At the centre of this site sat a leucine, presented on a strand of the target and surrounded by side chains from a binder helix. The target was UPF0738 protein D3H55_23215 from Bacillaceae, or possibly one domain of it, and the binder was an 88-residue minibinder.

Target sequence: MRKKIHLTKPDLLEEKLVLHSSDEVTESNLKPAGQVLVDSDNFSFVYFAESEEDYVLIHIQEECWEALKSAFEQKLPVFAGLGEIQFELEGLHHELEFLIENIEGNSNYGEEMVKKVEAVFLEKA

Starting binder: GNEELVVVETVTTTNERMKRLIIYGLYDAVEELEDKEYDSIILTAYKNLEDGENKYTVTFIDEDGNEYTVEANPGIFIRLYQYAKEQQ

Structure prediction before any mutation:
Amino acid sequence: MRKKIHLTKPDLLEEKLVLHSSDEVTESNLKPAGQVLVDSDNFSFVYFAESEEDYVLIHIQEECWEALKSAFEQKLPVFAGLGEIQFELEGLHHELEFLIENIEGNSNYGEEMVKKVEAVFLEKA
Amino acid sequence: GNEELVVVETVTTTNERMKRLIIYGLYDAVEELEDKEYDSIILTAYKNLEDGENKYTVTFIDEDGNEYTVEANPGIFIRLYQYAKEQQ
């Protein structure tokens, strides 16, 4: 089956944000693929990484979103903390900026997803 | 009420990297779909004429011509559609 990684624990440091996962990571030499999807049913942003042979999907869970906003405002790099490996989520800010613009006020993404994104990233009540 | 669906947008891809991206992005959400090679993948957006809501499907066509269609999560579909269209 396909590998999933869930980032659930943000750690905002002075020079970076690290989003931690407790999932077991067996892949080595992970590289960014650069694509990000919106999972509107599970309220996550899904970042594509690739190993030598396959894609590895990194789910950025809702628990991380407030810290993500803070990191973007401070222009901090964002990393996935995968056990002993830290992996920079390159391009994430640009992709999220595009996604947030697409989601704002757009019922195609579902009302609950839109409300959650607007509340966190656009500070709407 | 019966659904009345009208196709609004469609894109077909045979590009190997795009097919793998779509498979990984969609099959993770469903997990019941077979992980195999497909000749082509069709992404289709519909509008439901009764309620005005959109519906999104992805159709996988294997080398024998068999079709397998799943309904896709809107957020996943919309971005995959955009990536596939940009690859054209």

That leucine was L37. The binder's second helix lay against it, while its first helix and the following loop covered a patch around target R2, F48 and Y55. All structures and binding effects here were computed, not measured, and may be mistaken. Every mutation was made in the binder's parent sequence, meaning the best design up to that round.

## Round 1: positions 34 and 51

The mutations were E to K at position 34 and D to T at position 51, loop sites without steady target contact. Introducing them increased the predicted affinity, and both were carried forward. Neither new residue engaged the target. Binder R17 gained a hydrogen bond to the backbone of target A33, but the contacts offered no clear explanation.

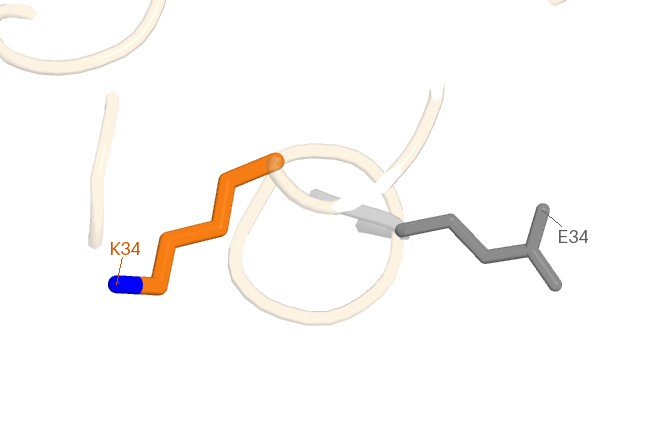
E to K at position 34, old binder overlaid on the new pose, with the old side chain gray, the new orange and no target residue (blue in these close-ups) near enough to draw. In every panel, a dashed line is a polar contact in that particular model; the discussion ignores those that don't recur across predictions.

## Round 2: position 83

Y to F at position 83 altered a residue that packed on target Q35 and L37 and hydrogen-bonded to E95 and the V36 backbone. This mutation greatly weakened the predicted interaction and was dropped. No reliable pose emerged. Since phenylalanine lacks only the hydroxyl, that group's hydrogen bonds probably anchored the helix.

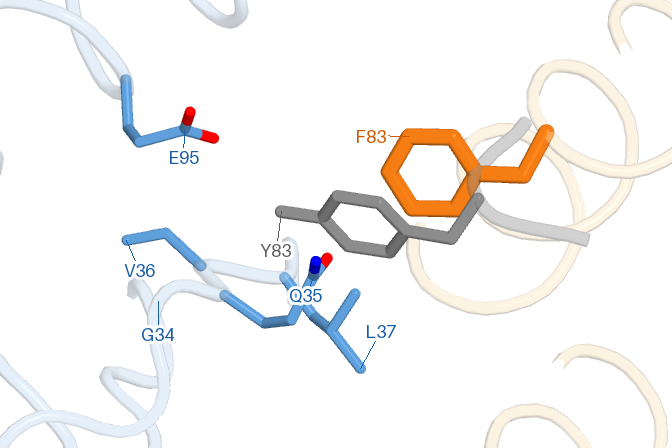
Y to F at position 83, with target Q35, V36, L37 and E95.

## Round 3: position 21

Next came L to M at position 21, where leucine rested on target Q35, F48 and Y55. The binder ended up binding better in the prediction, and M21 joined the parent sequence. Methionine touched the same residues, so its flexible, nonpolar chain may simply have fitted them better. The bond from binder R17 to target A33 disappeared.

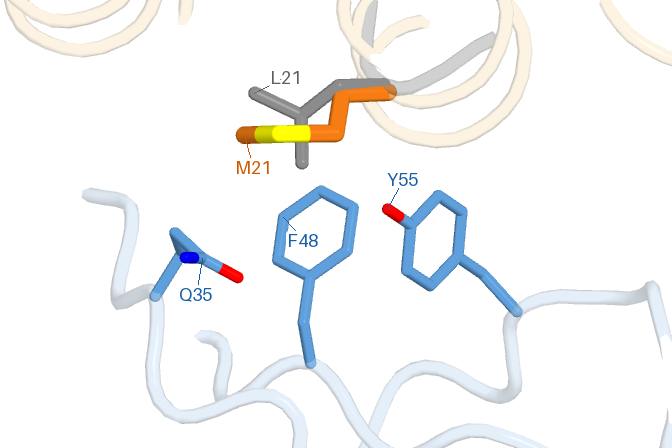
L to M at position 21, with target Q35, F48 and Y55.

## Round 4: positions 86 and 87

E to A at position 86 and Q to E at position 87 changed second-helix residues with no lasting target contact. The computed verdict was neutral, and the parent sequence stayed. The replacements also remained clear of the target, which probably explained the indifference.

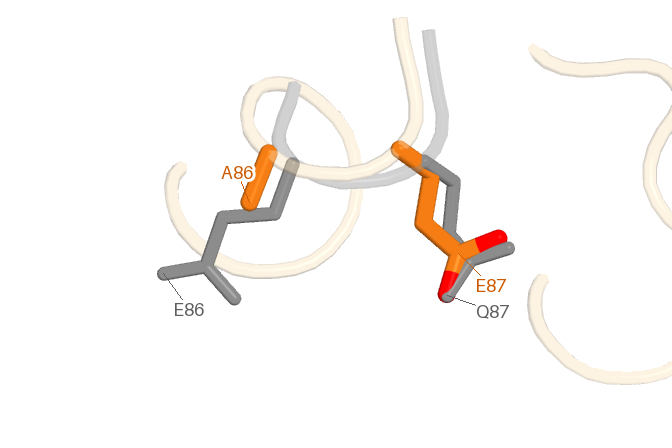
E to A at position 86 and Q to E at position 87, with no target residue near enough to draw.

## Round 5: positions 30 and 31

V to W at position 30 accompanied E to D at position 31. Valine had no steady contact, while glutamate packed on target M1 and hydrogen-bonded to its backbone. The mutant was expected to bind more avidly, and both mutations were kept. W30 lay against target M1 and R2, and D31 retained only the hydrogen bond. A broad indole suits such long side chains, although its contribution was not isolated.

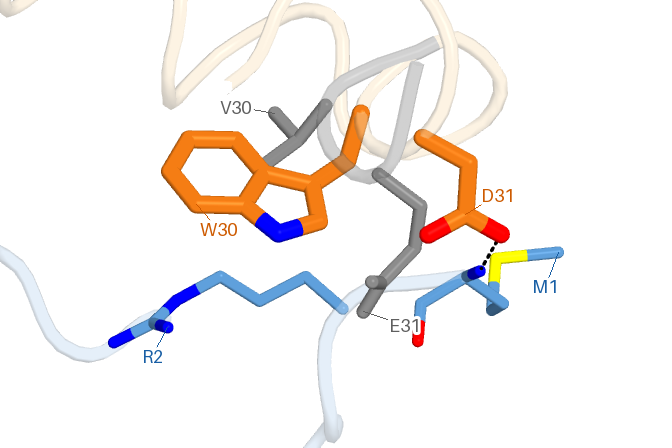
V to W at position 30 and E to D at position 31, with target M1 and R2.

## Round 6: position 76

I to P at position 76 replaced a residue that packed on target D39 and formed a backbone-to-backbone hydrogen bond with V38. Introducing proline decreased the predicted affinity, so isoleucine stayed. P76 only grazed target L37 and V38, and binder Y27 and N73 lost their bonds to D39. Proline has no amide hydrogen to donate, which probably cost the backbone pairing.

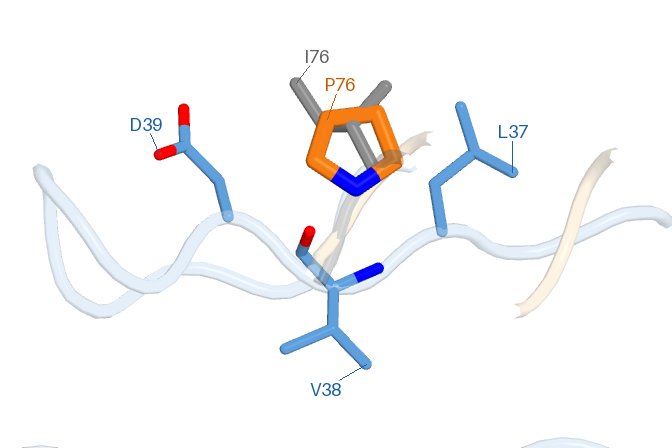
I to P at position 76, with target L37, V38 and D39.

## Round 7: positions 56 and 74

The mutations were Y to F at position 56, which brushed target N108, and P to M at position 74, which brushed S40, D41 and N108. They sharply weakened the modelled interaction and were discarded. F56 made no steady contact, while M74 packed on target N108 and Y109. Binder N73 lost its hold on target D39, S40 and D41 through hydrogen bonds or packing, perhaps because proline had braced that turn.

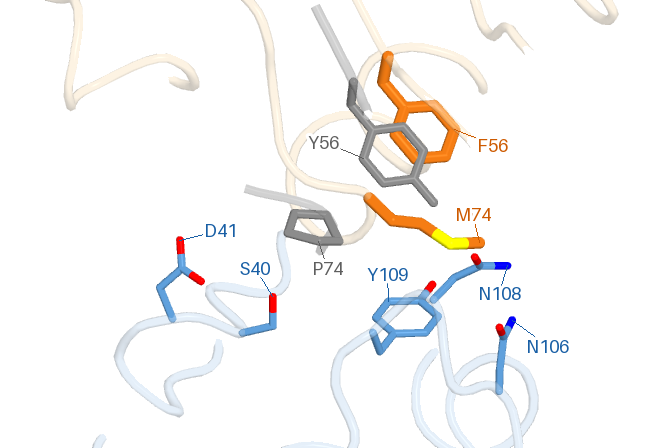
P to M at position 74 and Y to F at position 56, with target S40, D41, N108 and Y109.

## Round 8: positions 28 and 76

D to V at position 28 came with I to L at position 76. Aspartate formed a salt bridge with target K4, and isoleucine met V38 and D39. The binder ended up with much poorer predicted binding, and neither was kept. V28 lost contact, whereas L76 preserved its contacts and added target L37. The missing salt bridge was a plausible cause, though leucine's different shape could also have mattered.

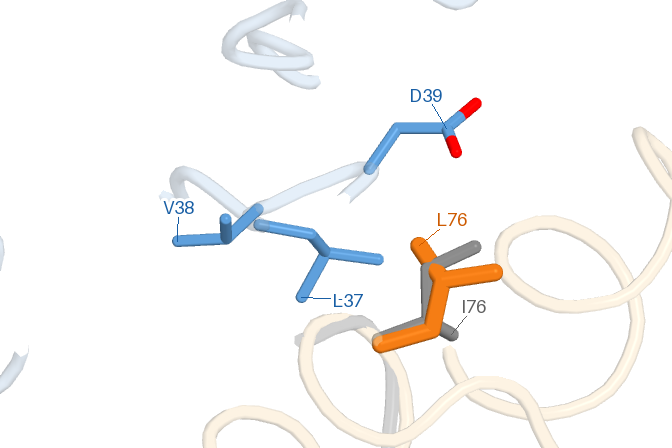
I to L at position 76, with target L37, V38 and D39.

## Round 9: positions 27 and 80

Y to D at position 27 was paired with L to F at position 80. Tyrosine packed on target K4, V46, L57 and H59 and hydrogen-bonded to D39, while leucine touched L37. The computed effect was strongly unfavorable, and the pair was dropped. D27 formed salt bridges with target R2 and K4 but abandoned V46, L57 and H59. F80 still met target L37, while binder Y83 no longer did. Either lost ring packing or crowding could have been responsible.

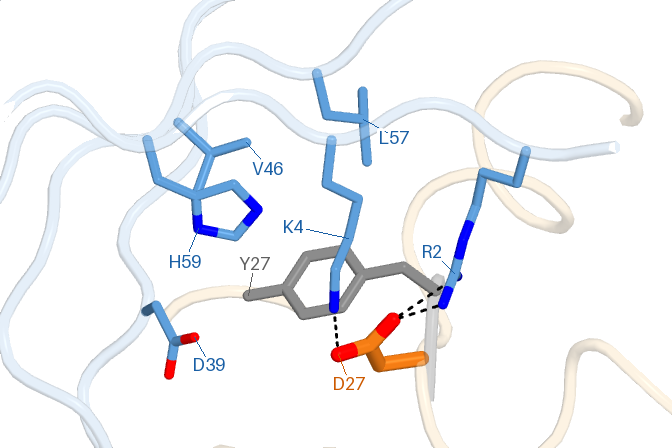
Y to D at position 27, with target R2, K4, V46, L57 and H59.

## Round 10: positions 20 and 30

The mutations were R to K at position 20 and W to V at position 30. Arginine touched target Y55 and hydrogen-bonded to the E53 backbone, and tryptophan covered M1 and R2. The mutant was expected to bind less avidly and was set aside. K20 reproduced arginine's contacts, but V30 scarcely reached target R2, suggesting, as in round 5, that the large ring helped.

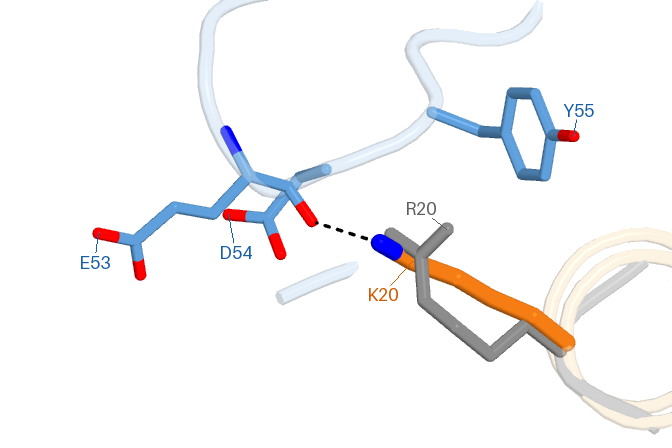
R to K at position 20, with target E53, D54 and Y55.

## Round 11: positions 21 and 24

M to E at position 21 accompanied Y to F at position 24. Methionine lay on target Q35 and F48, while tyrosine packed on R2, D54 and Y55 and hydrogen-bonded to D54. Introducing both greatly decreased the predicted affinity, and neither was retained. E21 hydrogen-bonded to target Q35 but left F48, and F24 moved from D54 toward Q35 and F48. Binder R17 also lost its salt bridge to target E50. A charge beside a nonpolar patch and a missing hydroxyl may both have hurt.

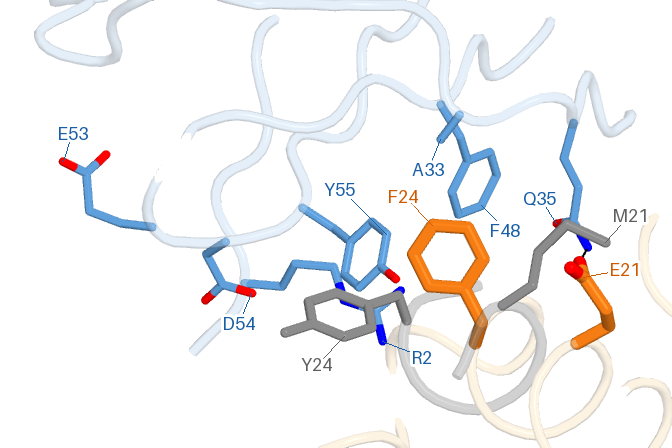
Y to F at position 24 and M to E at position 21, with target R2, Q35, F48, D54 and Y55.

## Round 12: positions 24 and 79

Y to N at position 24, the residue against target R2, D54 and Y55, came with R to E at position 79. Arginine packed on target L37, F98 and L99 and formed a salt bridge with E95. The pair severely weakened the predicted interaction and was dropped. N24 hydrogen-bonded to target R2 but lost D54. E79 bonded to target Y109 but lost F98 and E95, and binder Y83 released E95 too. Placing an acid near that glutamate probably contributed.

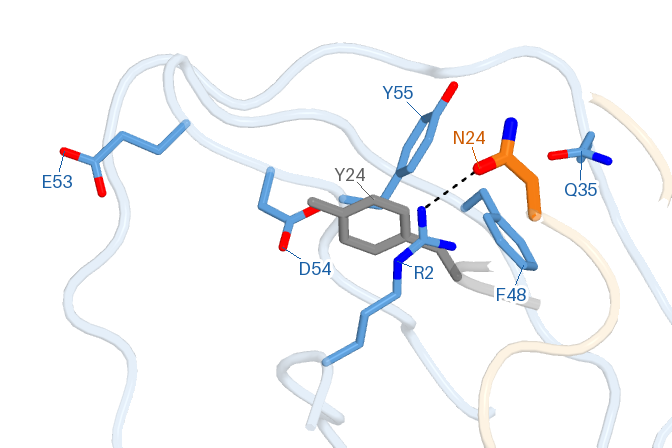
Y to N at position 24, with target R2, D54 and Y55.

## Round 13: positions 24 and 25

Y to R at position 24 was combined with G to A at position 25. Tyrosine spanned target R2, D54 and Y55, and glycine skimmed L37, F48 and L57. The binder ended up binding worse in the model, so the parent sequence stood. A25 made the same faint contacts. R24 formed a salt bridge with target D54 but approached R2, where repulsion may have offset the gain.

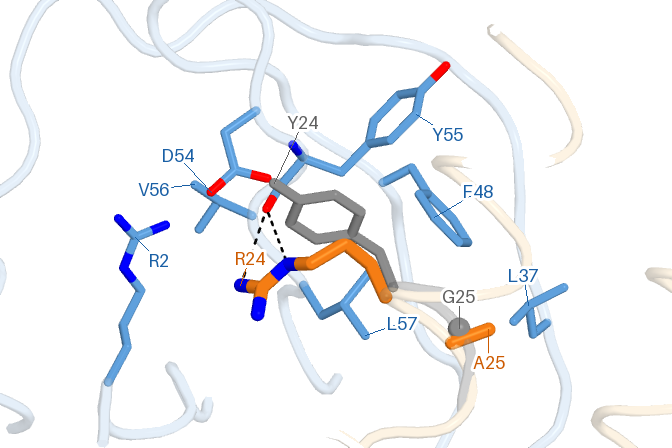
Y to R at position 24 and G to A at position 25, with target R2, L37, F48, D54 and L57.

## Round 14: positions 17 and 76

The mutations were R to N at position 17 and I to W at position 76. Arginine made a salt bridge with target E50 and a hydrogen bond to Y55, and isoleucine met V38 and D39. The prediction was strongly unfavorable, and both were discarded. N17 only brushed target Y55. W76 kept its contacts and added target L37 and V46, but binder Y27 lost its bond to D39. The lost charge pair, the added bulk or both may have been to blame.

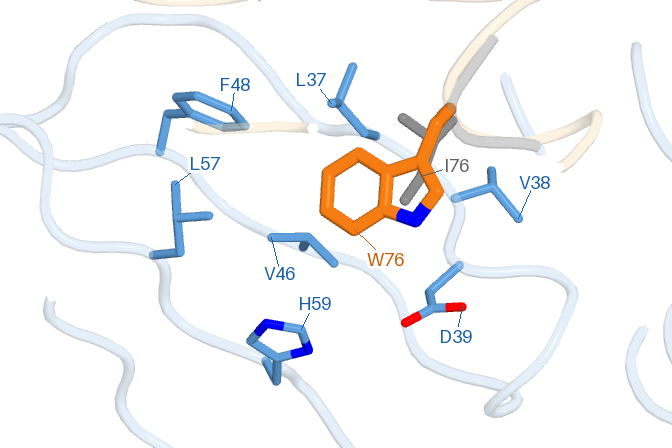
I to W at position 76, with target L37, V38, D39 and V46.

## Round 15: position 80

L to P at position 80 replaced a helical residue resting on target L37. The mutant was expected to bind far less avidly and was not kept. The complex could not be modelled with confidence. Proline probably disrupted the helix that also presented binder R79 and Y83.

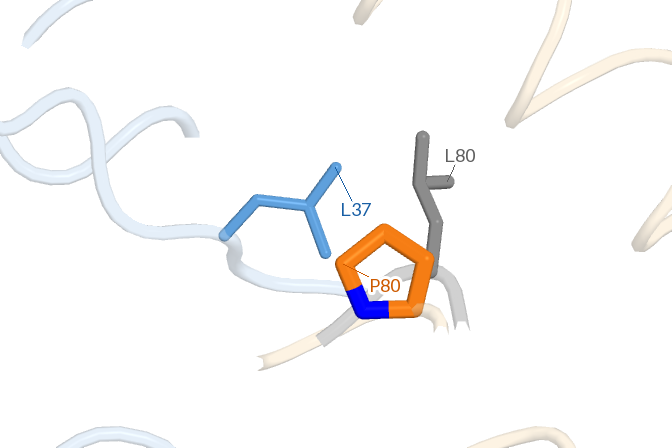
L to P at position 80, with target L37.

## Round 16: positions 24 and 76

Y to E at position 24 came with I to T at position 76. Tyrosine contacted target R2, D54 and Y55, and isoleucine V38 and D39. Introducing the pair cut the predicted affinity steeply, and it was dropped. E24 formed a salt bridge with target R2 but lost D54, as F24 and N24 had. T76 hydrogen-bonded to the target V38 backbone but stopped packing on D39. The new polar contacts apparently could not replace what was lost.

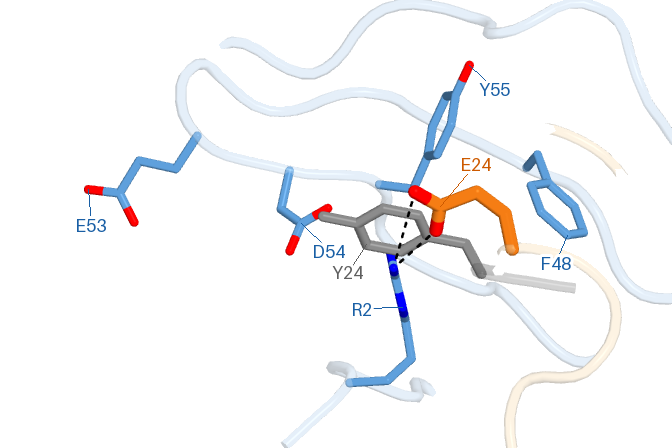
Y to E at position 24, with target R2, D54 and Y55.

## Round 17: position 27

Y to E at position 27 removed the ring that lay on target K4, V46, L57 and H59 and hydrogen-bonded to D39. This greatly weakened the predicted interaction, so tyrosine stayed. E27 formed a salt bridge with target K4, bonded to H59 and touched L57, but lost V46 and D39. Like round 9, this suggested that charge pairing was a poor substitute for tyrosine's packing and hydroxyl.

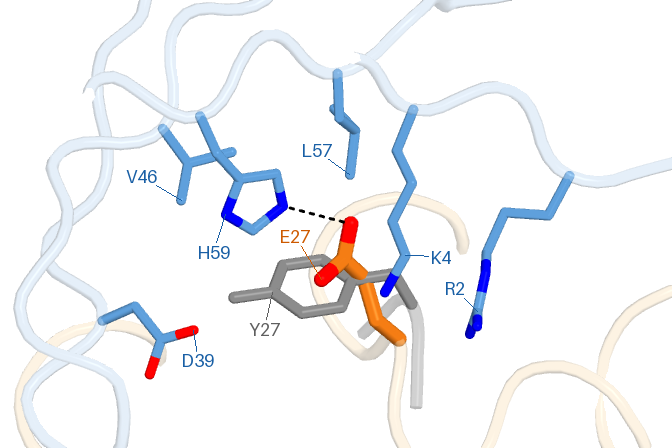
Y to E at position 27, with target K4, D39, V46, L57 and H59.

## Round 18: positions 54 and 79

N to S at position 54 accompanied R to K at position 79. Asparagine hydrogen-bonded to target N108, and arginine engaged L37, E95, F98 and L99. The binder ended up with weaker predicted binding, and neither was kept. S54 preserved the hydrogen bond and K79 the salt bridge, but K79 lost target F98, and binder Q82 lost F98 and N102. As E79 had also missed F98, arginine's flat guanidinium may have mattered beyond its charge.

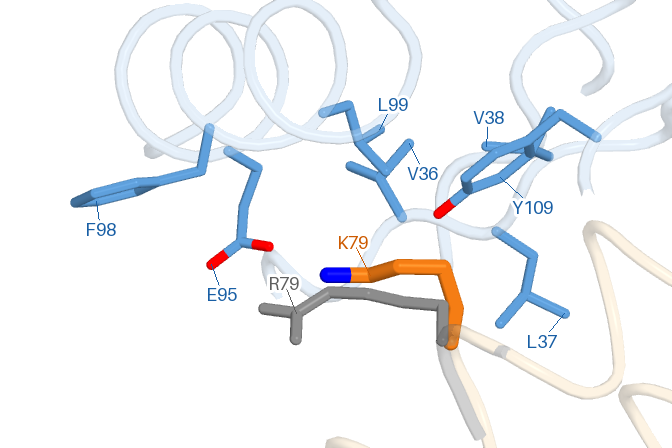
R to K at position 79, with target L37, E95, F98 and L99.

## What the target wanted

The best design came from round 5 and was predicted to bind far better than the start, with a confidently modelled interface. It carried L to M at position 21, V to W at position 30, E to D at position 31, E to K at position 34 and D to T at position 51.

Final binder: GNEELVVVETVTTTNERMKRMIIYGLYDAWDELKDKEYDSIILTAYKNLETGENKYTVTFIDEDGNEYTVEANPGIFIRLYQYAKEQQ

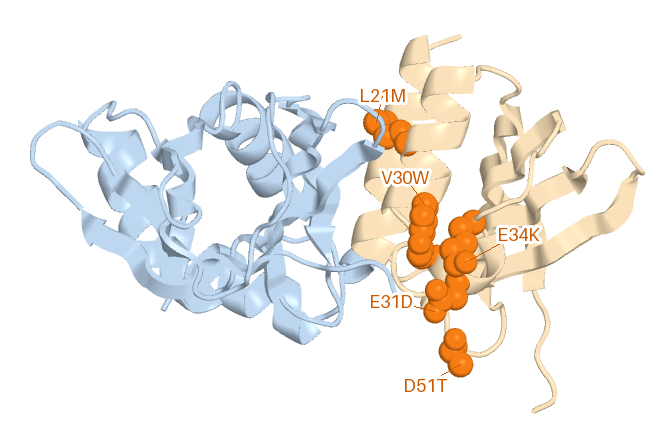
The final complex, with the target pale blue, the binder pale orange and side chains that differ from the start as orange spheres.

Single mutations gave the clearest lessons. The predictions favored tyrosine at binder position 83, its hydroxyl near target V36 and E95, and tyrosine at position 27, across target V46, L57 and H59. They preferred methionine to leucine at position 21, against target F48, and supported an unbroken second helix with I76 paired to the target V38 backbone and L80 on L37.

Paired mutations gave more tentative support to tyrosine at position 24 beside target D54, a large ring at position 30 over M1 and R2, and an undisturbed turn at binder N73 and P74. They also favored keeping binder R17, D28 and R79 opposite target E50, K4 and E95, respectively. The changes to avoid, by these predictions, were proline at position 76 or 80, removal of the Y83 hydroxyl, and trading an interface tyrosine for a charged residue, even when a new salt bridge formed.